# Fitting a nanobody to an archaeal ferredoxin domain

A cysteine sat in an exposed loop at this binding site, part of the cysteine-rich motif typical of iron-sulfur proteins. The target was a 4Fe-4S ferredoxin-type domain-containing protein from Nanoarchaeota, and the binder was a nanobody of 116 residues. Every structure and binding outcome described here was computed, not measured.

Target sequence: MKKIYYSIIKELCINCGACVVISPKSFTIDENKKVIESKKYTENLEEIESILLAKKVCPTGAIVTEEI

Starting nanobody: QVQLQESGGGLVQAGGSLRLSCAASGNIDHVHVYGWYRQAPGKEREFVAGIDNVRPFYADSVKGRFTISRDNAKNTVYLQMNSLKPEDTAVYYCAAFDMRDMELYWGQGTQVTVSS

Structure prediction before any mutation:
């Protein structure tokens, strides 16, 4: 089963919200009003597709992924 | 606050087309990303399409069939749905991300039913 880890490089993120719109289960807003990963890991195929789309769409390349 | 109002849903035969509209109002000066979601009965809400200022992006399941666009003068986002399939049947929701308050806002949804 395909699995993915993902994270946001906070220094590159401009908090535009595109990833939250694309994958709200995978990206959320923290207590400091910053975009953050909700859970860092998923096996759900639909979530994996949306995370990879969010990575592709990110204007600054702030989303990194690792497939296992 | 951001208010979103969807319209344009309805009943259509497979292979047909519909155009959804999402009118945005309220404090929208810092809304730069809009999206469309859908939720079929018994399923979770899923991303369909989104747009920042001018760049569209799509879920794989609708790519090539659906087109998102926006009219900034009318503060309206559109979803043109072509080549509709029964599996596209869902309530479609408009969403907007407000960069000032960092919140995702939702419309009330519009029903799309595609009959075979």
């Amino acid at each position: 089963m395909k699995k993915i880890y993902y994270s946001i490089i906070k220094e590159l993120c401009i908090n535009c919200g595109a990833c939250v719109v694309i994958s709200p289960k995978s990206f959320t807003i923290d207590e400091n009003k910053k975009v953050i990963e909700s859970k860092k890991y998923t096996e759900n195929l639909e979530e994996i597709e949306s995370i990879l789309l969010a990575k592709k769409v990110c204007p600054t390349g702030a989303i990194v992924t690792e497939e296992i | 606050q951001v208010q979103l109002q969807e319209s344009g849903g309805g009943l259509v035969q497979a292979g047909g087309s519909l155009r959804l509209s999402c009118a945005a109002s309220g404090n929208i000066d810092h809304v730069h990303v809009y999206g469309w979601y859908r939720q079929a009965p018994g399923k979770e809400r899923e991303f369909v399409a989104g747009i920042d200022n001018v760049r569209p992006f799509y879920a794989d399941s609708v790519k090539g069939r659906f087109t998102i666009s926006r009219d900034n003068a009318k503060n309206t986002v559109y979803l043109q749905m072509n080549s509709l399939k029964p599996e596209d049947t869902a309530v479609y929701y408009c969403a907007a991300f407000d960069m000032r308050d960092m919140e995702l806002y939702w419309g009330q949804g519009t029903q799309v039913t595609v009959s075979s």

Numbering runs sequentially along each chain, without an antibody scheme. That cysteine was the target's Cys16, and the nanobody's CDR3 lay against it. CDR1 and the framework covered the target's Ala18, Val21 and Ile22, while CDR2 reached its Val57. Every swap was made in the nanobody, and each variant was compared with the incumbent, the best design up to that point.

## Tyrosine in place of Gly35, phenylalanine in place of Tyr58

This pair was predicted to be severely damaging, and no reliable complex emerged. Gly35 in CDR1 had grazed the target's Val21, and Tyr58 in CDR2 its Leu53. A large ring may not have fitted where glycine sat, though the swaps were not separated here.

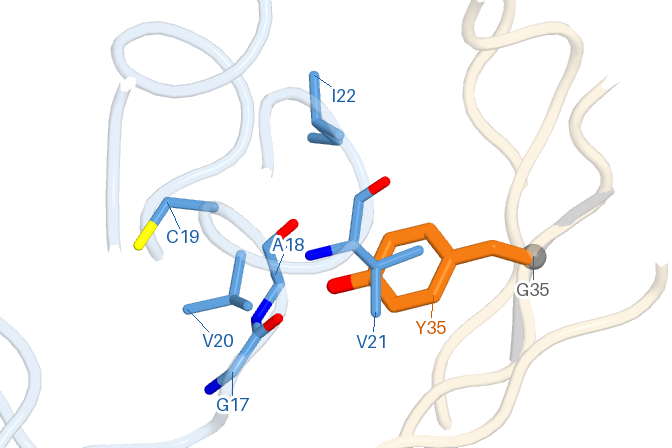
Tyrosine in place of Gly35, laid onto the earlier pose near target Ala18, Val21 and Ile22, with the old residue gray, the new orange and the target blue. Only one of the repeated predictions is pictured each time, with dashes for its possible hydrogen bonds; only those that persist from model to model count as bonds in the text.

## Isoleucine in place of Val33, asparagine in place of Phe57

The variant ranked far lower, without a trustworthy pose. Val33 in CDR1 had rested on the target's Ala18 and Val21, and Phe57 in CDR2 on its Ile22 and Val57. Either crowding at the first spot or lost hydrophobic surface at the second could have been responsible.

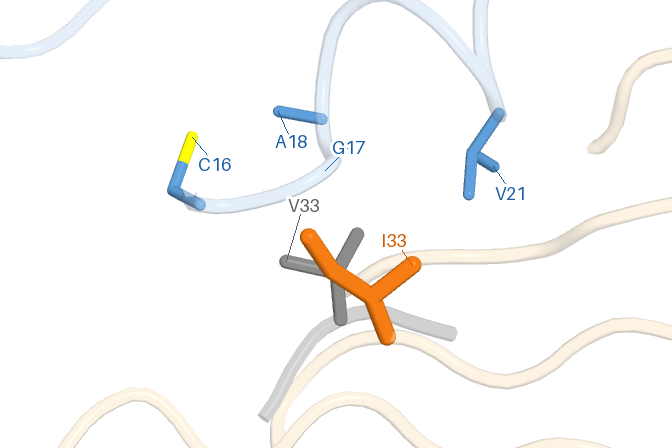
Isoleucine in place of Val33, near target Ala18 and Val21.

## Tryptophan in place of Phe57, leucine in place of Met102

Predicted affinity was lower, and the binding mode became uncertain. Met102 in CDR3 had lain against the target's Asn15, Ile29 and Lys33. Both swaps preserved hydrophobic character, so shape probably mattered at one or both positions.

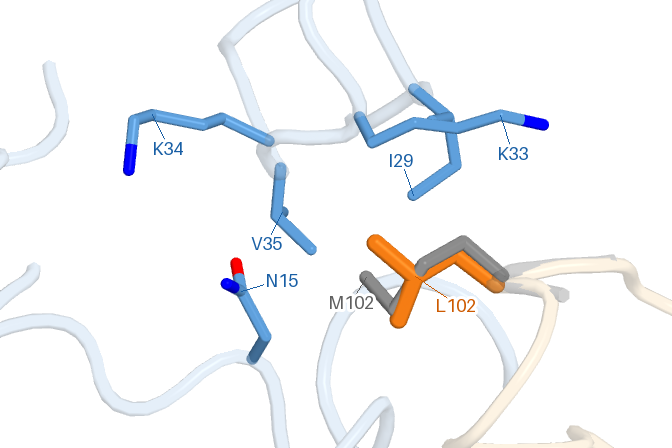
Leucine in place of Met102, near target Asn15, Ile29 and Lys33.

## Phenylalanine in place of Tyr58, asparagine in place of Asp101

These swaps were predicted to be tolerated, and the incumbent stayed. Before and after, position 58 only brushed the target's Leu53, and position 101 in CDR3 its Lys33. This pointed to Tyr35 as the likely culprit in the first variant.

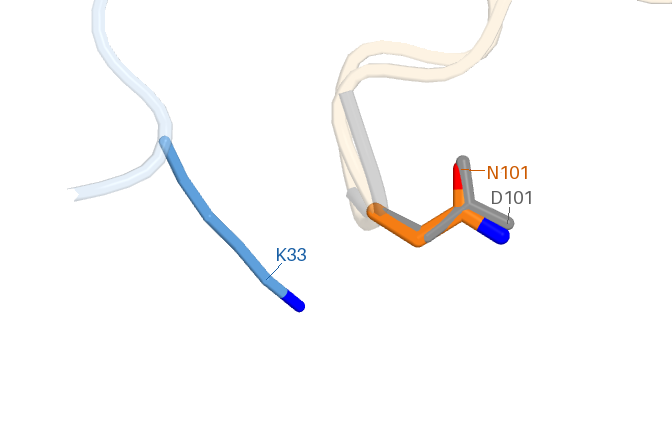
Asparagine in place of Asp101, near target Lys33.

## Leucine in place of Tyr58

The ranking hardly moved. Leucine remained as marginal to the target's Leu53 as tyrosine had been, suggesting that the interface did not need a ring here.

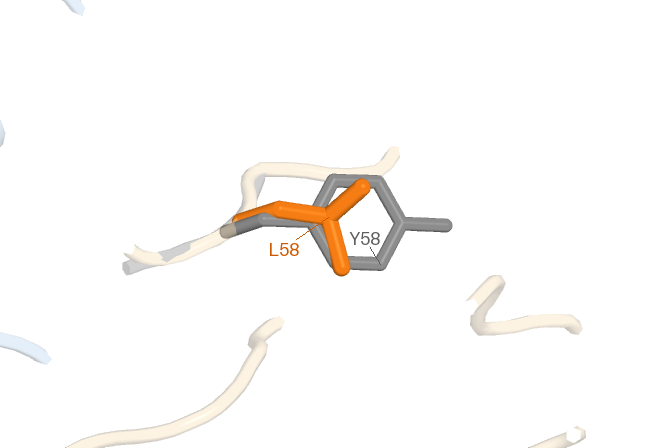
Leucine in place of Tyr58, with no target residue close enough to draw.

## Threonine in place of Ala59, glycine in place of Phe97

Together these were predicted to impair binding greatly, leaving no credible pose. Ala59 in CDR2 had scarcely met the target's Leu53, whereas Phe97 in CDR3 had covered its Cys16, Gly17, Val20 and Ile29. Removing that ring was the likelier cause, although it was not tested alone.

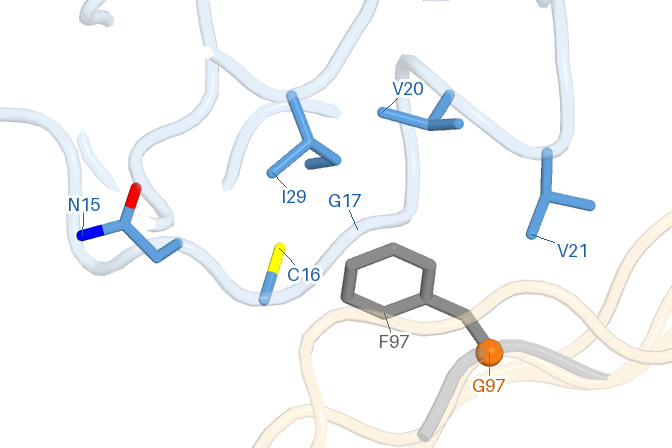
Glycine in place of Phe97, laid onto the earlier pose near target Cys16, Gly17, Val20 and Ile29.

## Tyrosine in place of Val33

This variant was a much poorer predicted binder and could not be placed with confidence. Valine had fitted against the target's Ala18 and Val21, where there was probably no room for anything much larger.

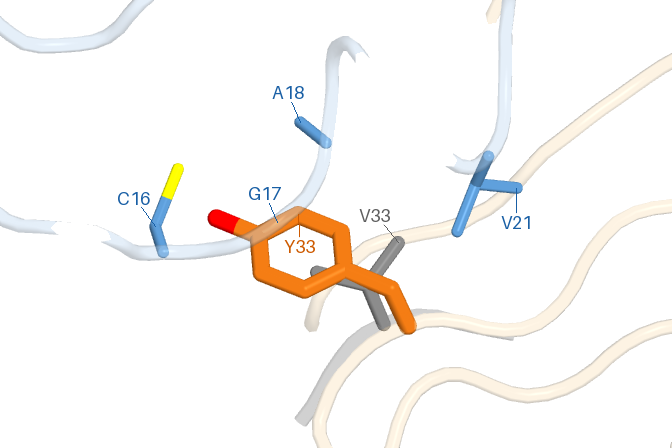
Tyrosine in place of Val33, near target Ala18 and Val21.

## Glutamate in place of Asp101

Predicted affinity was essentially unchanged. Despite its longer reach, glutamate still only skimmed the target's Lys33 and formed no salt bridge.

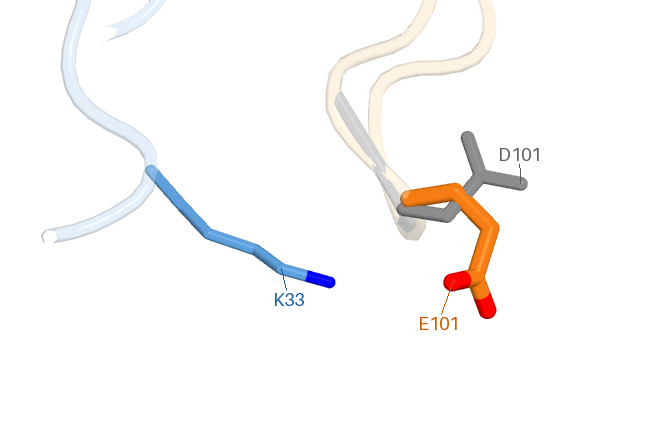
Glutamate in place of Asp101, near target Lys33.

## Lysine in place of Ala59

The swap was predicted to be advantageous, and this variant became the incumbent. Where alanine had offered almost nothing, lysine formed salt bridges with the target's Glu46 and Glu49. The nanobody's Asp60 also gained a backbone hydrogen bond to that Glu49. Positive charge plausibly eased a region where acidic residues of both proteins had faced each other.

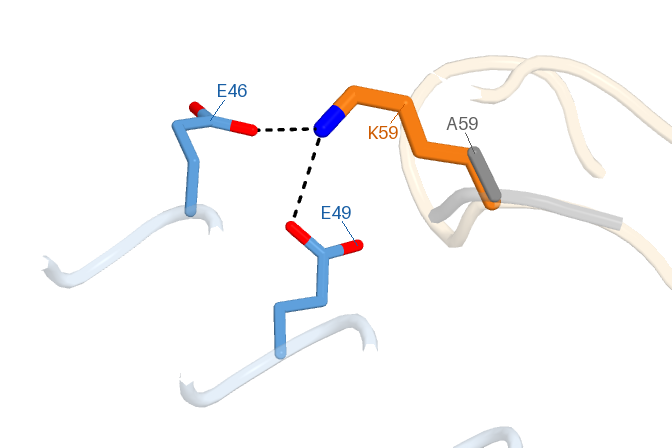
Lysine in place of Ala59, near target Glu46 and Glu49.

## Leucine in place of Arg55, alanine in place of Lys59

This combination ranked lower. Arg55 in CDR2 had lain against the target's Val57 and hydrogen-bonded to its backbone, while leucine made no lasting contact. Restoring alanine removed both salt bridges and the Asp60 hydrogen bond, which might alone have explained the decline.

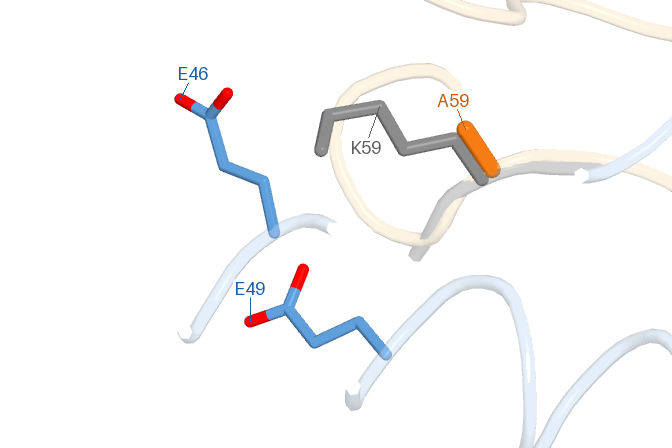
Alanine in place of Lys59, near target Glu46 and Glu49.

## Glutamate in place of Tyr34, methionine in place of Phe97

The result was a poorer predicted binder. Position 34 in CDR1 stayed at the fringe of the target's Val21. Methionine kept the target's Gly17 and Val20 but lost its Cys16 and Ile29. A flexible chain seemed to cover less than the ring, though the new glutamate may also have cost something.

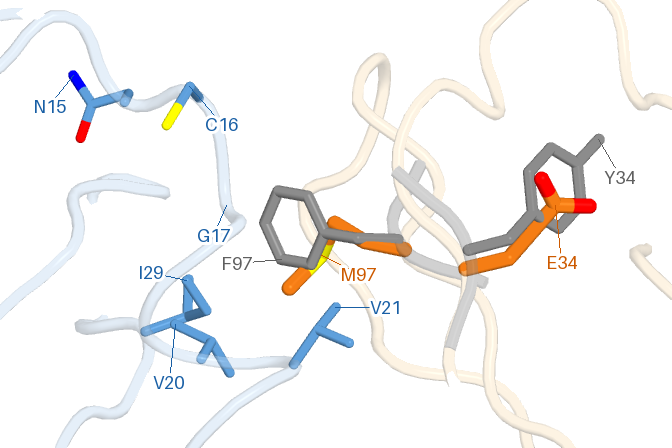
Methionine in place of Phe97 and glutamate in place of Tyr34, near target Cys16, Gly17, Val20, Val21 and Ile29.

## Proline in place of Gly35, glutamine in place of Met99

The pair was predicted to improve binding, and both were carried forward. Compact proline settled onto the target's Val21. In CDR3, Met99 had simply leaned on the target's Cys16; glutamine kept that contact, added Asn15, and hydrogen-bonded to the backbone of Ile14 and Asn15.

Elsewhere, the nanobody's His32 met the target's Cys16, while its Phe97 let go of the target's Val20 and Ile29, among other shifts. Either swap, or both, could have supplied the gain.

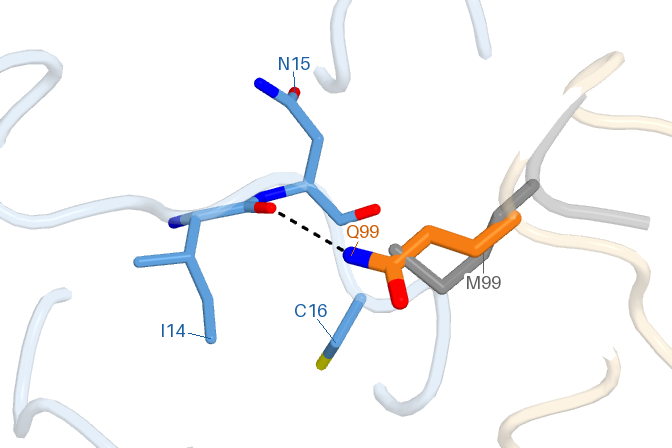
Glutamine in place of Met99, near target Ile14, Asn15 and Cys16.

## Arginine in place of Lys59

Arginine was predicted to be tolerated, but lysine stayed. By then lysine bridged only to the target's Glu49, and arginine merely hovered near its Glu46, Glu49 and Leu53. Nearby positive charge perhaps mattered more than a particular salt bridge.

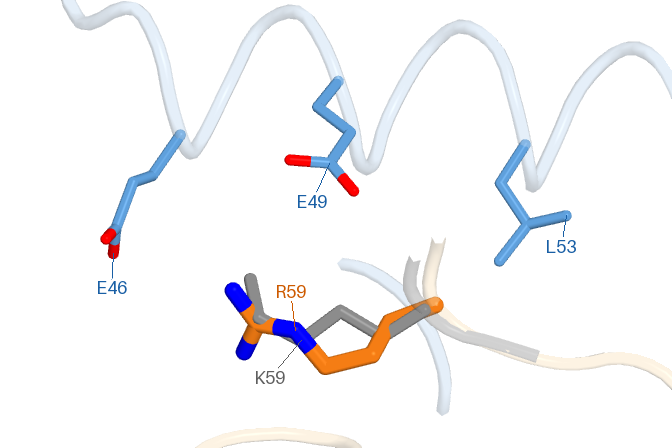
Arginine in place of Lys59, near target Glu46, Glu49 and Leu53.

## Tyrosine in place of Gln99

Predicted affinity fell. Tyrosine lost the backbone hydrogen bonds and only grazed the target's Asn15, although the nanobody's Phe97 regained the target's Ile29. A slender amide apparently suited this loop's exposed backbone better than a rigid ring.

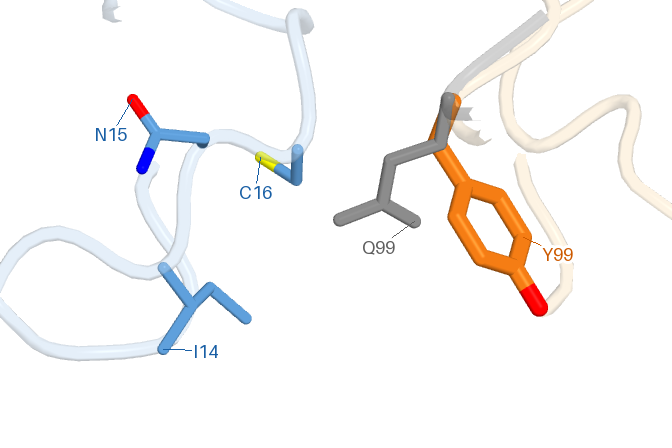
Tyrosine in place of Gln99, near target Ile14, Asn15 and Cys16.

## Leucine in place of Asp52

This variant ranked higher and took over as the incumbent. Aspartate in CDR2 had hardly reached the target's Val57, whereas leucine lay against its Pro59, a natural partner for a nonpolar side chain. The nanobody's Phe97 recovered the target's Ile29, while its His32 left the target's Cys16.

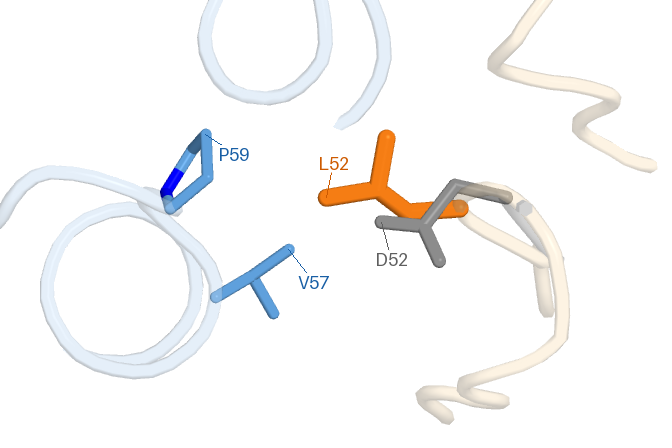
Leucine in place of Asp52, near target Val57 and Pro59.

## Serine in place of Arg55

Predicted binding held steady, and arginine was retained. Serine gave up both the packing and the hydrogen bond at the target's Val57, so those contacts apparently contributed little overall.

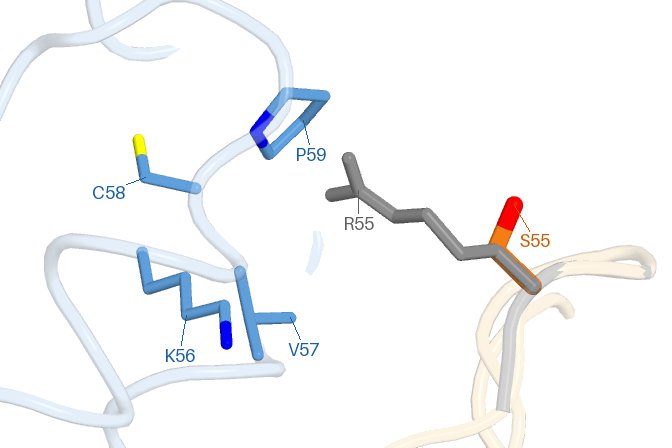
Serine in place of Arg55, near target Lys56 and Val57.

## Alanine in place of Leu52

Shortening this side chain was predicted to be damaging. Alanine no longer reached the target's Pro59, and the nanobody's Val33, Arg55 and Phe97 each lost a contact. Leucine's benefit therefore seemed to involve its bulk, beyond simply removing a charge.

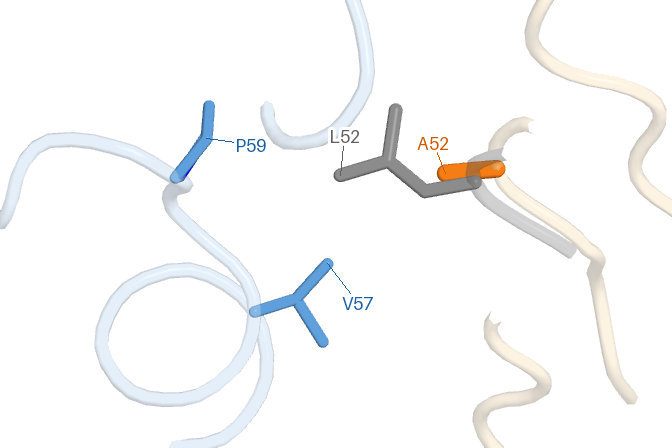
Alanine in place of Leu52, near target Val57 and Pro59.

## Aspartate in place of Arg55, asparagine in place of Glu103

The variant ranked about level with the incumbent and was not adopted. Position 55 lost its hold on the target's Val57, and position 103 in CDR3 lost a salt bridge to the target's Lys33. The contacts did not explain why these losses cost so little.

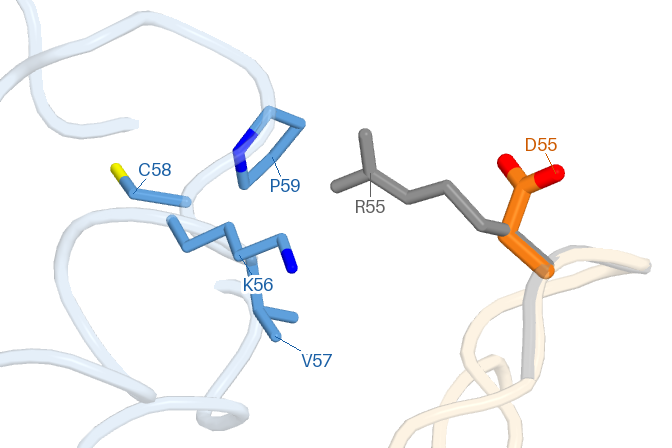
Aspartate in place of Arg55, near target Lys56 and Val57.

## What the target wanted

The best design carried Pro35, Leu52, Lys59 and Gln99. It ranked far above the starting nanobody, with a confidently predicted interface.

Final nanobody: QVQLQESGGGLVQAGGSLRLSCAASGNIDHVHVYPWYRQAPGKEREFVAGILNVRPFYKDSVKGRFTISRDNAKNTVYLQMNSLKPEDTAVYYCAAFDQRDMELYWGQGTQVTVSS

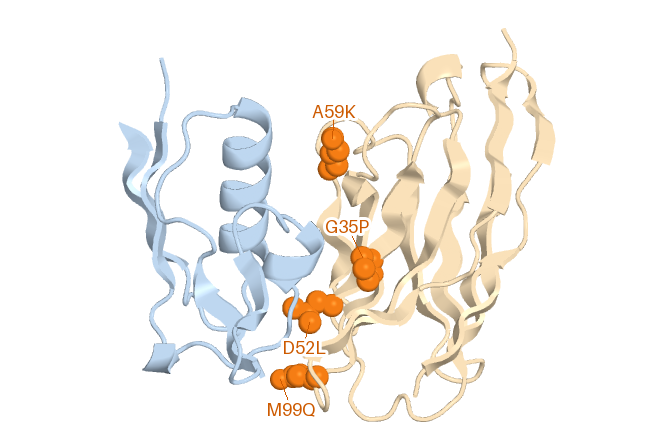
The final complex, with the target pale blue, the nanobody pale orange and the side chains that differ from the start as orange spheres.

The predictions favored a closely fitted hydrophobic center. The nanobody's Val33 and Pro35 offered compact side chains to the target's Ala18 and Val21, beside framework residues Tyr37 and Phe47, which were never varied. Its Leu52 supplied enough nonpolar bulk to reach the target's Pro59. Its Phe57, Phe97 and Met102 also seemed worth keeping, although they were only changed in paired swaps.

Around that center, the predictions favored glutamine at nanobody position 99, facing the backbone of the target's Ile14 and Asn15. They also favored positive charge at position 59, near the target's Glu46 and Glu49, though Lys59 made no firm contact in the final model. Nanobody positions 55, 58, 101 and 103 appeared forgiving. The changes to avoid, on this computed evidence, were large rings at 33 and 99, and probably at 35, and smaller side chains at 52 and probably at 97.